The target was a histidine kinase from Sediminicola; the sequence may be a single domain of the protein.

Target: MKEVPHLNYIRELSGGDEVLEKKFIALIKNEFPIEKEIYLENLEDKKYKDTRQMVQKLKPKLNFLGLQEGYRLALRYEEDLQYEDPKLQKEFLEILERIESYINTL

First template, an antibody Fv (HC then LC, each numbered sequentially along its own chain): VH: EVKLVESGGGLVKPGGSLKLSCAASGFTISDYIMSWVRQTPEKRLEWVVSIFALGSINYLDSVKGRFTVSRDNARNILYLQMTSLRSEDTAMYFCARSSLDKEKLALGMDVWGAGTSVTVSS VL: DVLMTQTPLSLPVSLGDQASISCRSSQTLELFEGLNFLDWFLQKPGQSPKLLIYKASNRYSGVPDRFSGSGSGTDFTLKISRVEAEDLGVYYCFQSLFPPHTFGGGTKLEIK

Predicted complex (target, then binder):
């Protein structure tokens, strides 16, 4: 993965409104760590249906942070998890850790 | 006065190419999210591609690798270069602008052209 | 891809009637509480689509107040309190949360 997270998409959707942009960022910062933790717990317990649901919930945040290839990987991973195949779990975790590092700098 | 005018449509055989143009007036296209949306003969609407003000591009998967969106900022024109055309690409092609104003947090495609017709037939 | 299902496919009305159009998505369109990435468009005969409602419930500039949008998550409704002749055409819902962004199949509002 050569993509890095960024705020360009959020800024464009916010129309240059800094207050709205900061609100969006704050909501992601509040929700993402909790969602990541629940995802990891479900995966560790091999609860693939619940893991898949968390991938669905995390997916839009990948798009909003500009991770287009990460979003496509999440779509494939979601499909694999429907068949209880977590083969993309390492790649998906790398994306989540990159997001976590980025949002901690904001 | 804000306006979008598409051109470049026509009849083409499968495997062929066309380049669509969308001339914009009353605003600067490089400041906006611009999109191509097509309407099939069955009247279904299908989002095709968006190009963001900062240059990011997002394509419908079925056209990725065959279609290329670009813009000429000096002439204020949005393009859609289409190659390897298939019968399922037959549609009326619209260009659309997303609003920057009170349409925050949505694509809010508020300005549309009248469309240009593309027919892919042997 | 997120499937957008509209009902009914055709809605015959008399002028002055109330009309109600449903849109259901296969995944929730609500990212944060109260923020739904759902738009409504009207395409009149021979015209391009025009934006009516954005973010599920906000009327676009110039849209009459007889149009209202409601709903959240996966279930959304467009209501017209008193149908006028200029309201006739095909209504489409549209989601912009999940690429590829997708439209509903359309609902044709027409005179009985």
């Amino acid at each position: 993965m050569k993509e890095v997270p960024h705020l360009n998409y959020i800024r464009e959707l916010s129309g240059g409104d800094e207050v709205l942009e900061k609100k969006f960022i704050a909501l992601i910062k509040n929700e993402f760590p909790i969602e990541k933790e629940i995802y990891l717990e479900n995966l560790e317990d091999k609860k693939y249906k619940d893991t898949r649901q968390m991938v669905q919930k995390l997916k839009p945040k990948l798009n909003f942070l500009g991770l287009q290839e990460g979003y496509r990987l999440a779509l494939r991973y979601e499909e694999d998890l429907q068949y209880e195949d977590p083969k993309l779990q390492k790649e998906f975790l790398e994306i989540l850790e990159r997001i976590e590092s980025y949002i901690n700098t904001l | 006065e804000v306006k979008l005018v598409e051109s470049g449509g026509g009849l083409v055989k499968p495997g062929g190419s066309l380049k669509l143009s969308c001339a914009a007036s009353g605003f600067t296209i490089s400041d906006y999210i611009m999109s191509w949306v097509r309407q099939t003969p069955e009247k279904r609407l299908e989002w095709v591609v968006s190009i963001f003000a900062l240059g990011s591009i997002n394509y419908l998967d079925s056209v990725k690798g065959r279609f290329t969106v670009s813009r000429d900022n000096a002439r204020n024109i949005l393009y859609l270069q289409m190659t390897s055309l298939r019968s399922e690409d037959t549609a009326m092609y619209f260009c659309a602008r997303s609003s920057l104003d009170k349409e925050k947090l949505a694509l809010g495609m508020d300005v549309w052209g009248a469309g240009t017709s593309v027919t892919v037939s042997s | 891809d997120v499937l957008m299902t509209q009902t009914p496919l055709s809605l015959p009305v008399s002028l002055g009637d109330q009309a109600s159009i449903s849109c259901r998505s296969s995944q929730t369109l609500e990212l944060f509480e109260g923020l739904n990435f759902l738009d409504w468009f009207l395409q009149k005969p021979g015209q391009s689509p025009k934006l009516l409602i954005y973010k599920a419930s906000n009327r676009y500039s110039g849209v009459p107040d007889r149009f209202s949008g409601s709903g959240s998550g996966t279930d959304f409704t467009l209501k017209i309190s008193r149908v006028e002749a200029e309201d006739l055409g095909v209504y489409y819902c549209f989601q912009s949360l999940f690429p590829p962004h997708t439209f509903g199949g359309g609902t044709k509002l027409e005179i009985k």

Both the structures and the binding outcomes reported here were computed, not measured in an experiment.

## LC F32N with LC F37A

Both mutations fell in CDR-L1 of the template. LC Phe32 packed against target Phe24, Leu27, Ile28 and Glu31, while LC Phe37 lay against target Phe64. The first mutation replaced an aromatic ring with a small polar amide, and the second cut a ring back to a methyl group.

The double mutant was a much poorer predicted binder, so the template was kept. Its modelled placement was too uncertain for any new contacts to be read. Losing two aromatic side chains from a largely hydrophobic surface probably contributed, but the two mutations could not be separated.

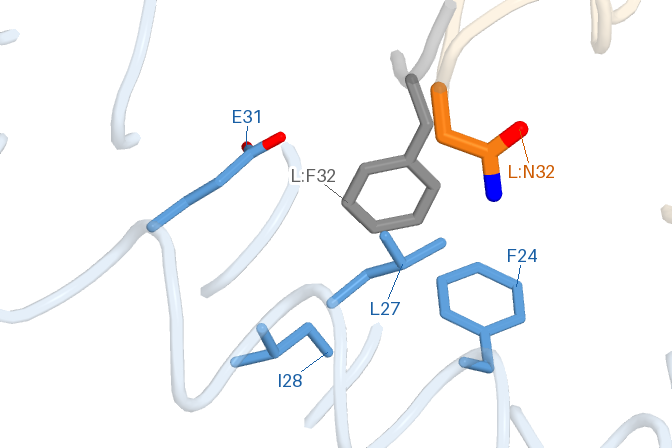
Close-up of LC F32N, with the old side chain in gray, the new one in orange and target residues Phe24, Leu27, Ile28 and Glu31 in blue. Dashes in these pictures mark polar contacts in a single prediction; the text counts only contacts that most of the models share.

## HC F52H with HC L105G

HC Phe52, in CDR-H2, packed on target Tyr9 and Glu12. HC Leu105, in CDR-H3, packed on target Leu20 and Phe24. The mutations introduced an imidazole at the first position and removed the side chain at the second.

Computed binding went up by a large margin, and this mutant became the template. HC His52 still packed on target Tyr9 and Glu12 and added a hydrogen bond to Glu12. HC Gly105 made only loose contact with the target, but the neighboring HC Ala106 formed a backbone-to-backbone hydrogen bond with target Leu13, and HC Leu100 now packed on Gly15. A likely reason is that histidine could offer polar contact to an acidic residue as well as packing, though the share of each mutation was unresolved.

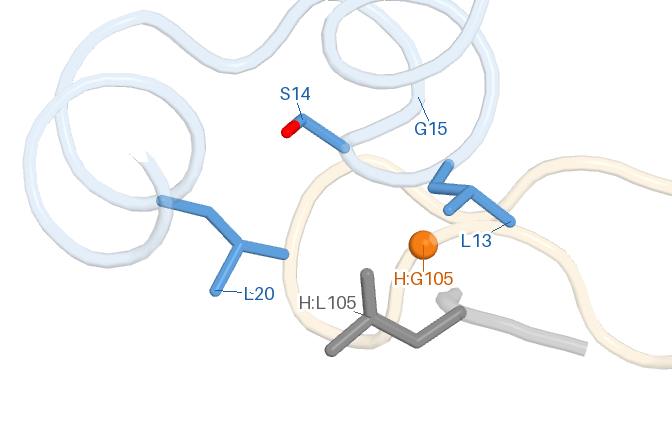
Close-up of HC L105G, with target residues Leu13, Ser14, Gly15 and Leu20.

## HC I29F with HC K102D

HC Ile29, in CDR-H1, had no steady contact with the target. HC Lys102, in CDR-H3, sat loosely near target Ser14, Gly15 and Asp17. One mutation enlarged a hydrophobic side chain, and the other reversed a charge.

The mutant was expected to be a weaker binder, and the template stood. HC Phe29 also found no steady contact, and HC Asp102 came only loosely near target Leu20. The pose shifted, and HC His52 lost its contacts with target Tyr9 and Glu12. A negative charge may have been unwelcome near target Asp17, but the pairing left this unproven.

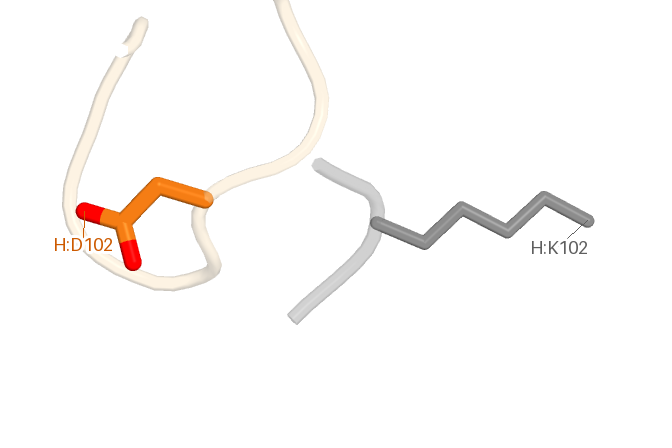
Close-up of HC K102D, where no target residue is close enough to be drawn.

## HC A53E

HC Ala53, in CDR-H2, made a hydrogen bond to target Glu12 through its backbone. The mutation kept the backbone but added a long, negatively charged side chain.

The change was predicted to destabilize the complex severely, and it was not carried forward. HC Glu53 had no steady contact with the target. The pose moved, and the hydrogen bonds from HC Ser56 to target Gln68 and from HC Ala106 to target Leu13 were lost. Repulsion between the new acid and target Glu12 is the simplest explanation.

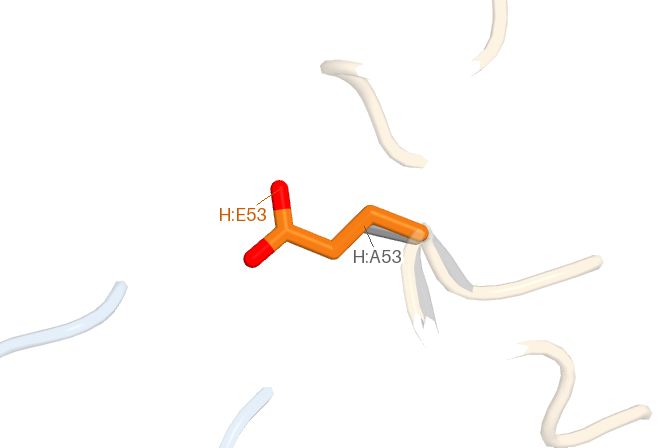
Close-up of HC A53E, where no target residue is close enough to be drawn.

## HC H52F with LC F37L

HC His52 packed on target Tyr9 and Glu12 and hydrogen-bonded to Glu12. LC Phe37 packed on target Phe64. The mutations returned a phenylalanine to CDR-H2 and replaced an aromatic side chain in CDR-L1 with an aliphatic one.

Predicted affinity fell sharply, leaving the template unchanged. HC Phe52 kept its packing on Tyr9 and Glu12 but not the hydrogen bond, while LC Leu37 packed on target Leu13 instead of Phe64. The missing polar contact with Glu12 may have mattered, although the LC mutation could equally have contributed.

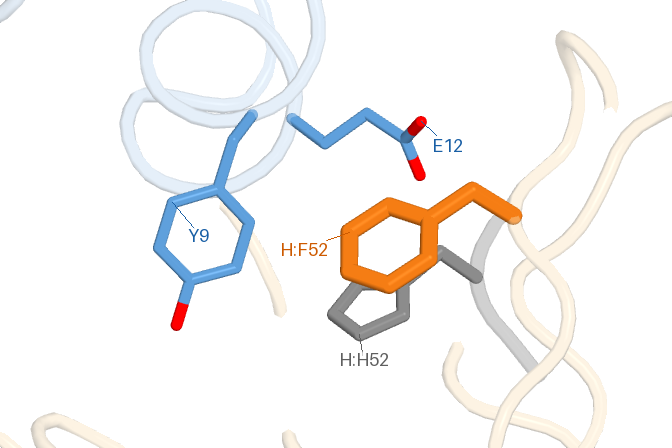
Close-up of HC H52F, with target residues Tyr9 and Glu12.

## LC L97Q

LC Leu97, in CDR-L3, packed on target Pro60 and Phe64. Glutamine is similar in length but carries a polar amide.

This mutant was a poorer predicted binder, so leucine stayed in the template. LC Gln97 still packed on Pro60 but no longer on Phe64. The polar group was probably a weaker match for these two hydrophobic neighbors.

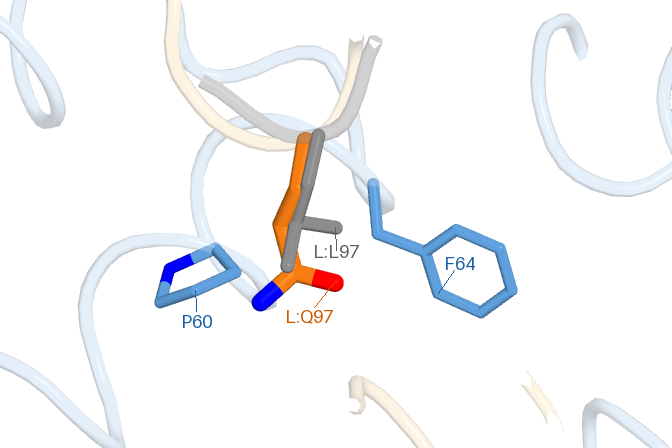
Close-up of LC L97Q, with target residues Pro60 and Phe64.

## HC L100F

HC Leu100, in CDR-H3, packed on target Gly15. The mutation exchanged its branched aliphatic side chain for a larger aromatic ring.

The mutant was expected to be a stronger binder and became the template. HC Phe100 packed on target Leu13, Ser14 and Gly15. The contacts of CDR-H2 also changed: HC Ser56 now hydrogen-bonded to target Glu12, whereas HC His52 and HC Ala53 lost their hydrogen bonds to that residue. The larger ring likely helped by covering more of the target surface.

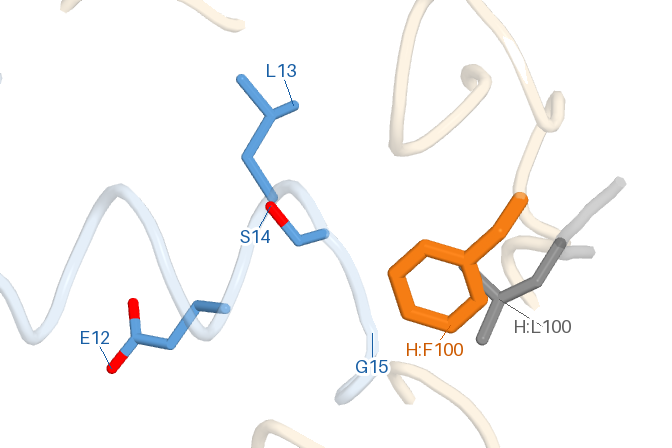
Close-up of HC L100F, with target residues Glu12, Leu13, Ser14 and Gly15.

## HC G105D

HC Gly105 made only loose contact with target Leu13, Leu20 and Phe24. Aspartate added a negatively charged side chain at this point in CDR-H3.

Computed binding went down by a large margin, and glycine was retained. HC Asp105 did form a salt bridge with target Lys23, but the pose shifted, HC Phe100 lost its packing on Leu13, and HC Ser56 lost its hydrogen bond to Glu12. Placing a charged group beside hydrophobic target residues probably cost more than the salt bridge returned.

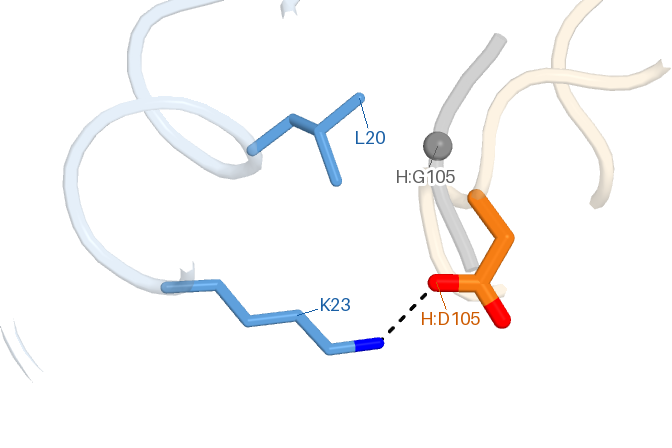
Close-up of HC G105D, with target residues Leu20 and Lys23.

## HC H52F with LC L35Y

In the current template, HC His52 packed on target Glu12, and LC Leu35, in CDR-L1, lay loosely near target Phe24. The mutations placed an aromatic ring at each position, with a hydroxyl on the LC side.

The pair was predicted to destabilize the complex strongly, and neither mutation was kept. Yet HC Phe52 packed on both Tyr9 and Glu12, and LC Tyr35 hydrogen-bonded to target Lys23 while packing on Phe24 and Leu27. One loss was the packing of HC Ala106 on Leu13. These contacts do not explain so large a drop.

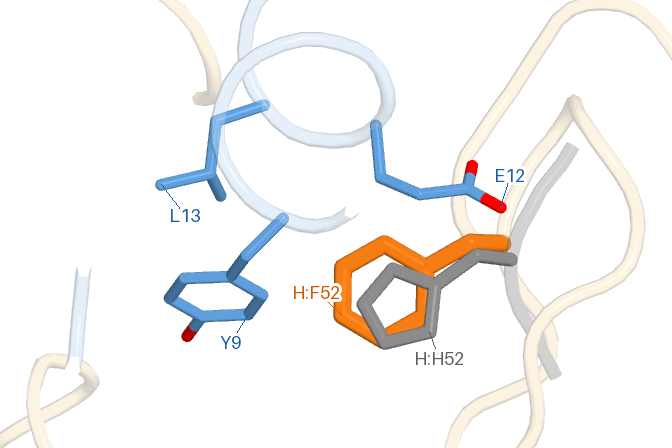
Close-up of HC H52F, with target residues Tyr9, Glu12 and Leu13.

## LC F32R

LC Phe32 packed on target Phe24, Leu27, Ile28, Glu31, Lys61 and Phe64. Arginine replaced its ring with a long, positively charged side chain.

Predicted affinity fell heavily, and the template kept its phenylalanine. LC Arg32 packed only on target Leu27. A charged side chain was probably poorly suited to this mostly hydrophobic group of neighbors, even with the acidic Glu31 at its edge.

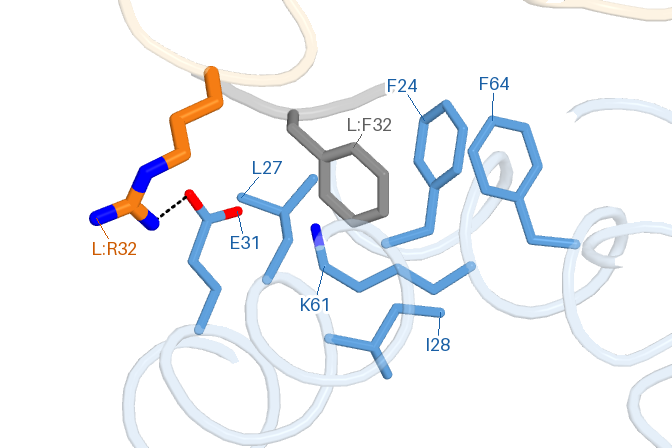
Close-up of LC F32R, with target residues Phe24, Leu27, Ile28, Glu31, Lys61 and Phe64.

## HC I33L with LC F37Y

HC Ile33, in CDR-H1, touched target Glu12 only loosely, and LC Phe37 now packed on target Leu13. One mutation rearranged an aliphatic side chain; the other added a hydroxyl to an aromatic ring.

The double mutant was a poorer predicted binder, and the template remained as it was. HC Leu33 packed on Glu12, and LC Tyr37 hydrogen-bonded to the backbone of Leu13 while still packing there. However, the pose shifted, and HC Phe100 lost its contact with Leu13. The local gains evidently did not offset the wider rearrangement, whose cause could not be assigned to either mutation.

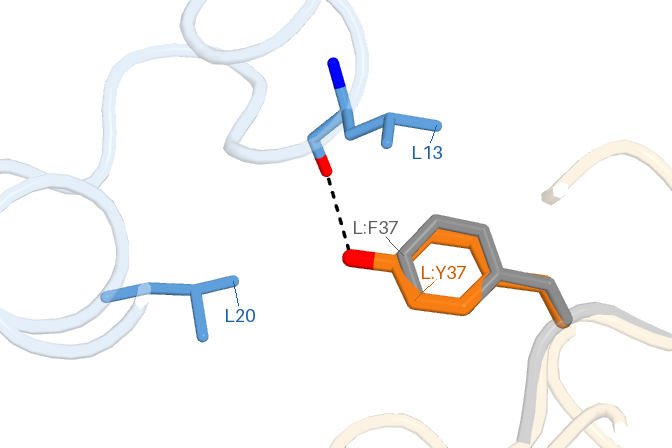
Close-up of LC F37Y, with target residues Leu13 and Leu20.

## LC L97P

LC Leu97 packed on target Pro60 and made a hydrogen bond to Asn63 through its backbone. Proline brought a smaller side chain whose ring restricts the backbone.

The mutant was expected to be a far weaker binder, and leucine was retained. No trustworthy placement emerged from which to read its contacts. The altered backbone may have disturbed the loop, but the model cannot confirm it.

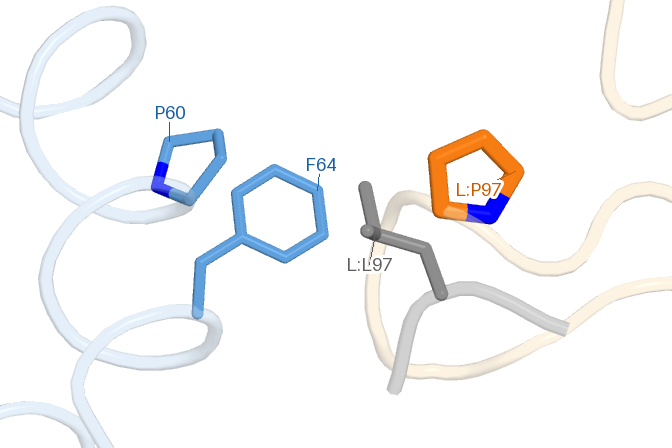
Close-up of LC L97P, with target residues Pro60 and Phe64.

## HC D101L

HC Asp101, in CDR-H3, lay loosely near target Leu20. The mutation replaced its acid with a hydrophobic side chain.

Computed binding was essentially unchanged, and the mutation was not carried forward. HC Leu101 had no steady contact with the target. Around it, HC Ser56 exchanged its hydrogen bond to Glu12 for one to Gln68, while HC His52 and HC Ala53 each hydrogen-bonded to Glu12. The position itself probably contributed little in either form.

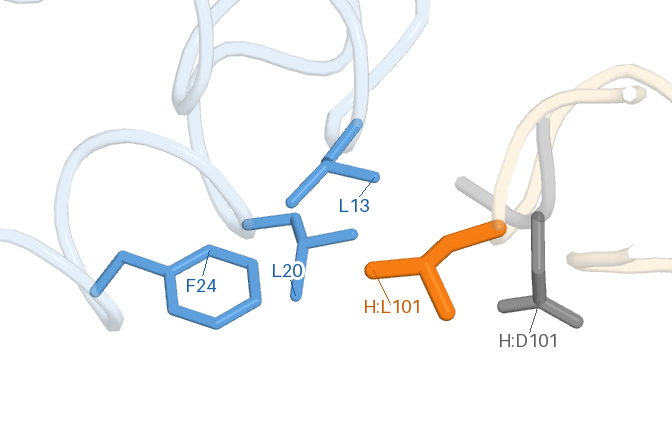
Close-up of HC D101L, with target residues Leu13, Leu20 and Phe24.

## HC S56Y with HC N58F

Both residues sat in CDR-H2. HC Ser56 hydrogen-bonded to target Glu12, and HC Asn58 lay loosely near target Tyr9. Each small polar side chain was replaced by a large aromatic one.

The mutant was a much poorer predicted binder, and the template was unchanged. HC Tyr56 turned to target His6, with a hydrogen bond and packing, and also packed on Asn8; HC Phe58 sat loosely near Gln68. The added bulk may have fitted badly here, although the two mutations were not tested apart.

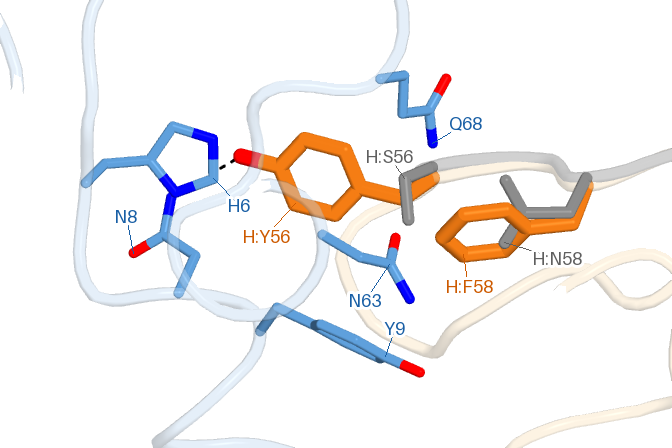
Close-up of HC S56Y and HC N58F, with target residues His6, Asn8, Tyr9, Asn63 and Gln68.

## HC E103G with LC L31Y

HC Glu103, in CDR-H3, made a hydrogen bond to target Lys23 through its backbone. LC Leu31, in CDR-L1, packed on target Pro60, Lys61 and Phe64, with a backbone hydrogen bond to Lys61. The mutations removed an acidic side chain and introduced a phenol.

The pair was predicted to stabilize the complex, and both mutations entered the template. HC Gly103 made its backbone hydrogen bond to target Asp17 instead. LC Tyr31 kept all three packing contacts and hydrogen-bonded to Lys61 and to the backbone of Lys57. Tyrosine's combination of aromatic surface and polar hydroxyl plausibly helped, but the contribution of HC E103G was not isolated.

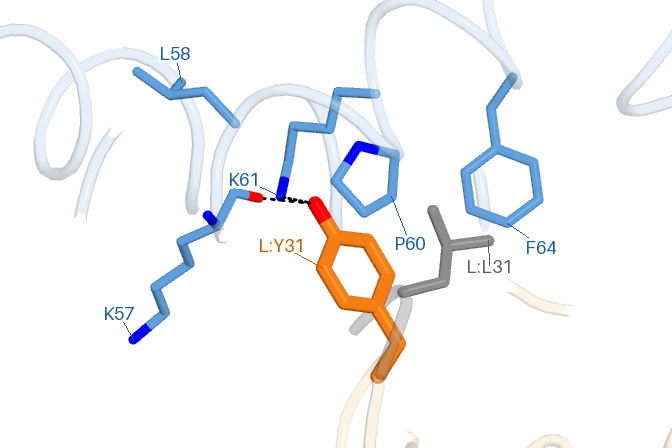
Close-up of LC L31Y, with target residues Lys57, Leu58, Pro60, Lys61 and Phe64.

## The resulting design

The last template was the overall best. It carried HC F52H, L100F, E103G and L105G together with LC L31Y, and was predicted to bind far more strongly than the first template.

Final design: VH: EVKLVESGGGLVKPGGSLKLSCAASGFTISDYIMSWVRQTPEKRLEWVVSIHALGSINYLDSVKGRFTVSRDNARNILYLQMTSLRSEDTAMYFCARSSFDKGKGALGMDVWGAGTSVTVSS VL: DVLMTQTPLSLPVSLGDQASISCRSSQTLEYFEGLNFLDWFLQKPGQSPKLLIYKASNRYSGVPDRFSGSGSGTDFTLKISRVEAEDLGVYYCFQSLFPPHTFGGGTKLEIK

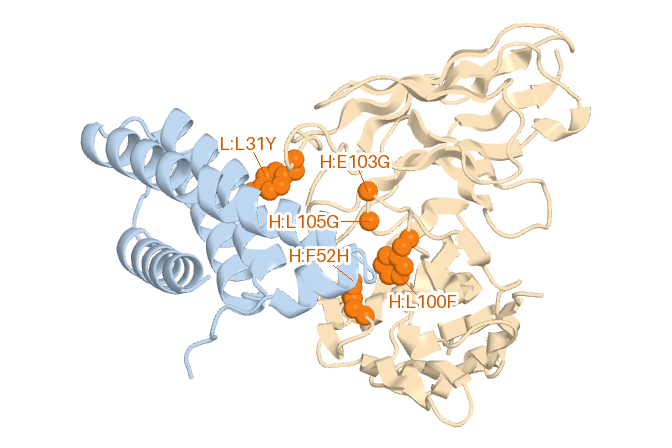
The whole final complex, with the target in pale blue, the binder in pale orange and the side chains that differ from the start as orange spheres.

## What this target wants from a binder

The predictions favored a hydrophobic LC surface against target Phe24, Leu27, Pro60 and Phe64. LC Phe32 was best left aromatic, since arginine alone was strongly unfavorable. LC Leu97 was best left as leucine: glutamine and proline each weakened computed binding. Phenylalanine also looked preferable at LC 37, but every alternative there was tested alongside another mutation. At LC 31, tyrosine was promising for joining packing with hydrogen bonds, with the same reservation.

On the HC side, phenylalanine at 100 was favored by a direct comparison with leucine, and it covered the target around Leu13 and Gly15. Glycine at 105 was clearly preferred to aspartate, so a new salt bridge did not by itself justify a charge there. Near target Glu12, a small neutral residue suited HC 53, and an added acid was best avoided. Histidine at 52 and small polar residues at 56 and 58 were consistent with the results, but none was isolated. HC 101 tolerated the exchange of aspartate for leucine, which makes it a less pressing position to optimize.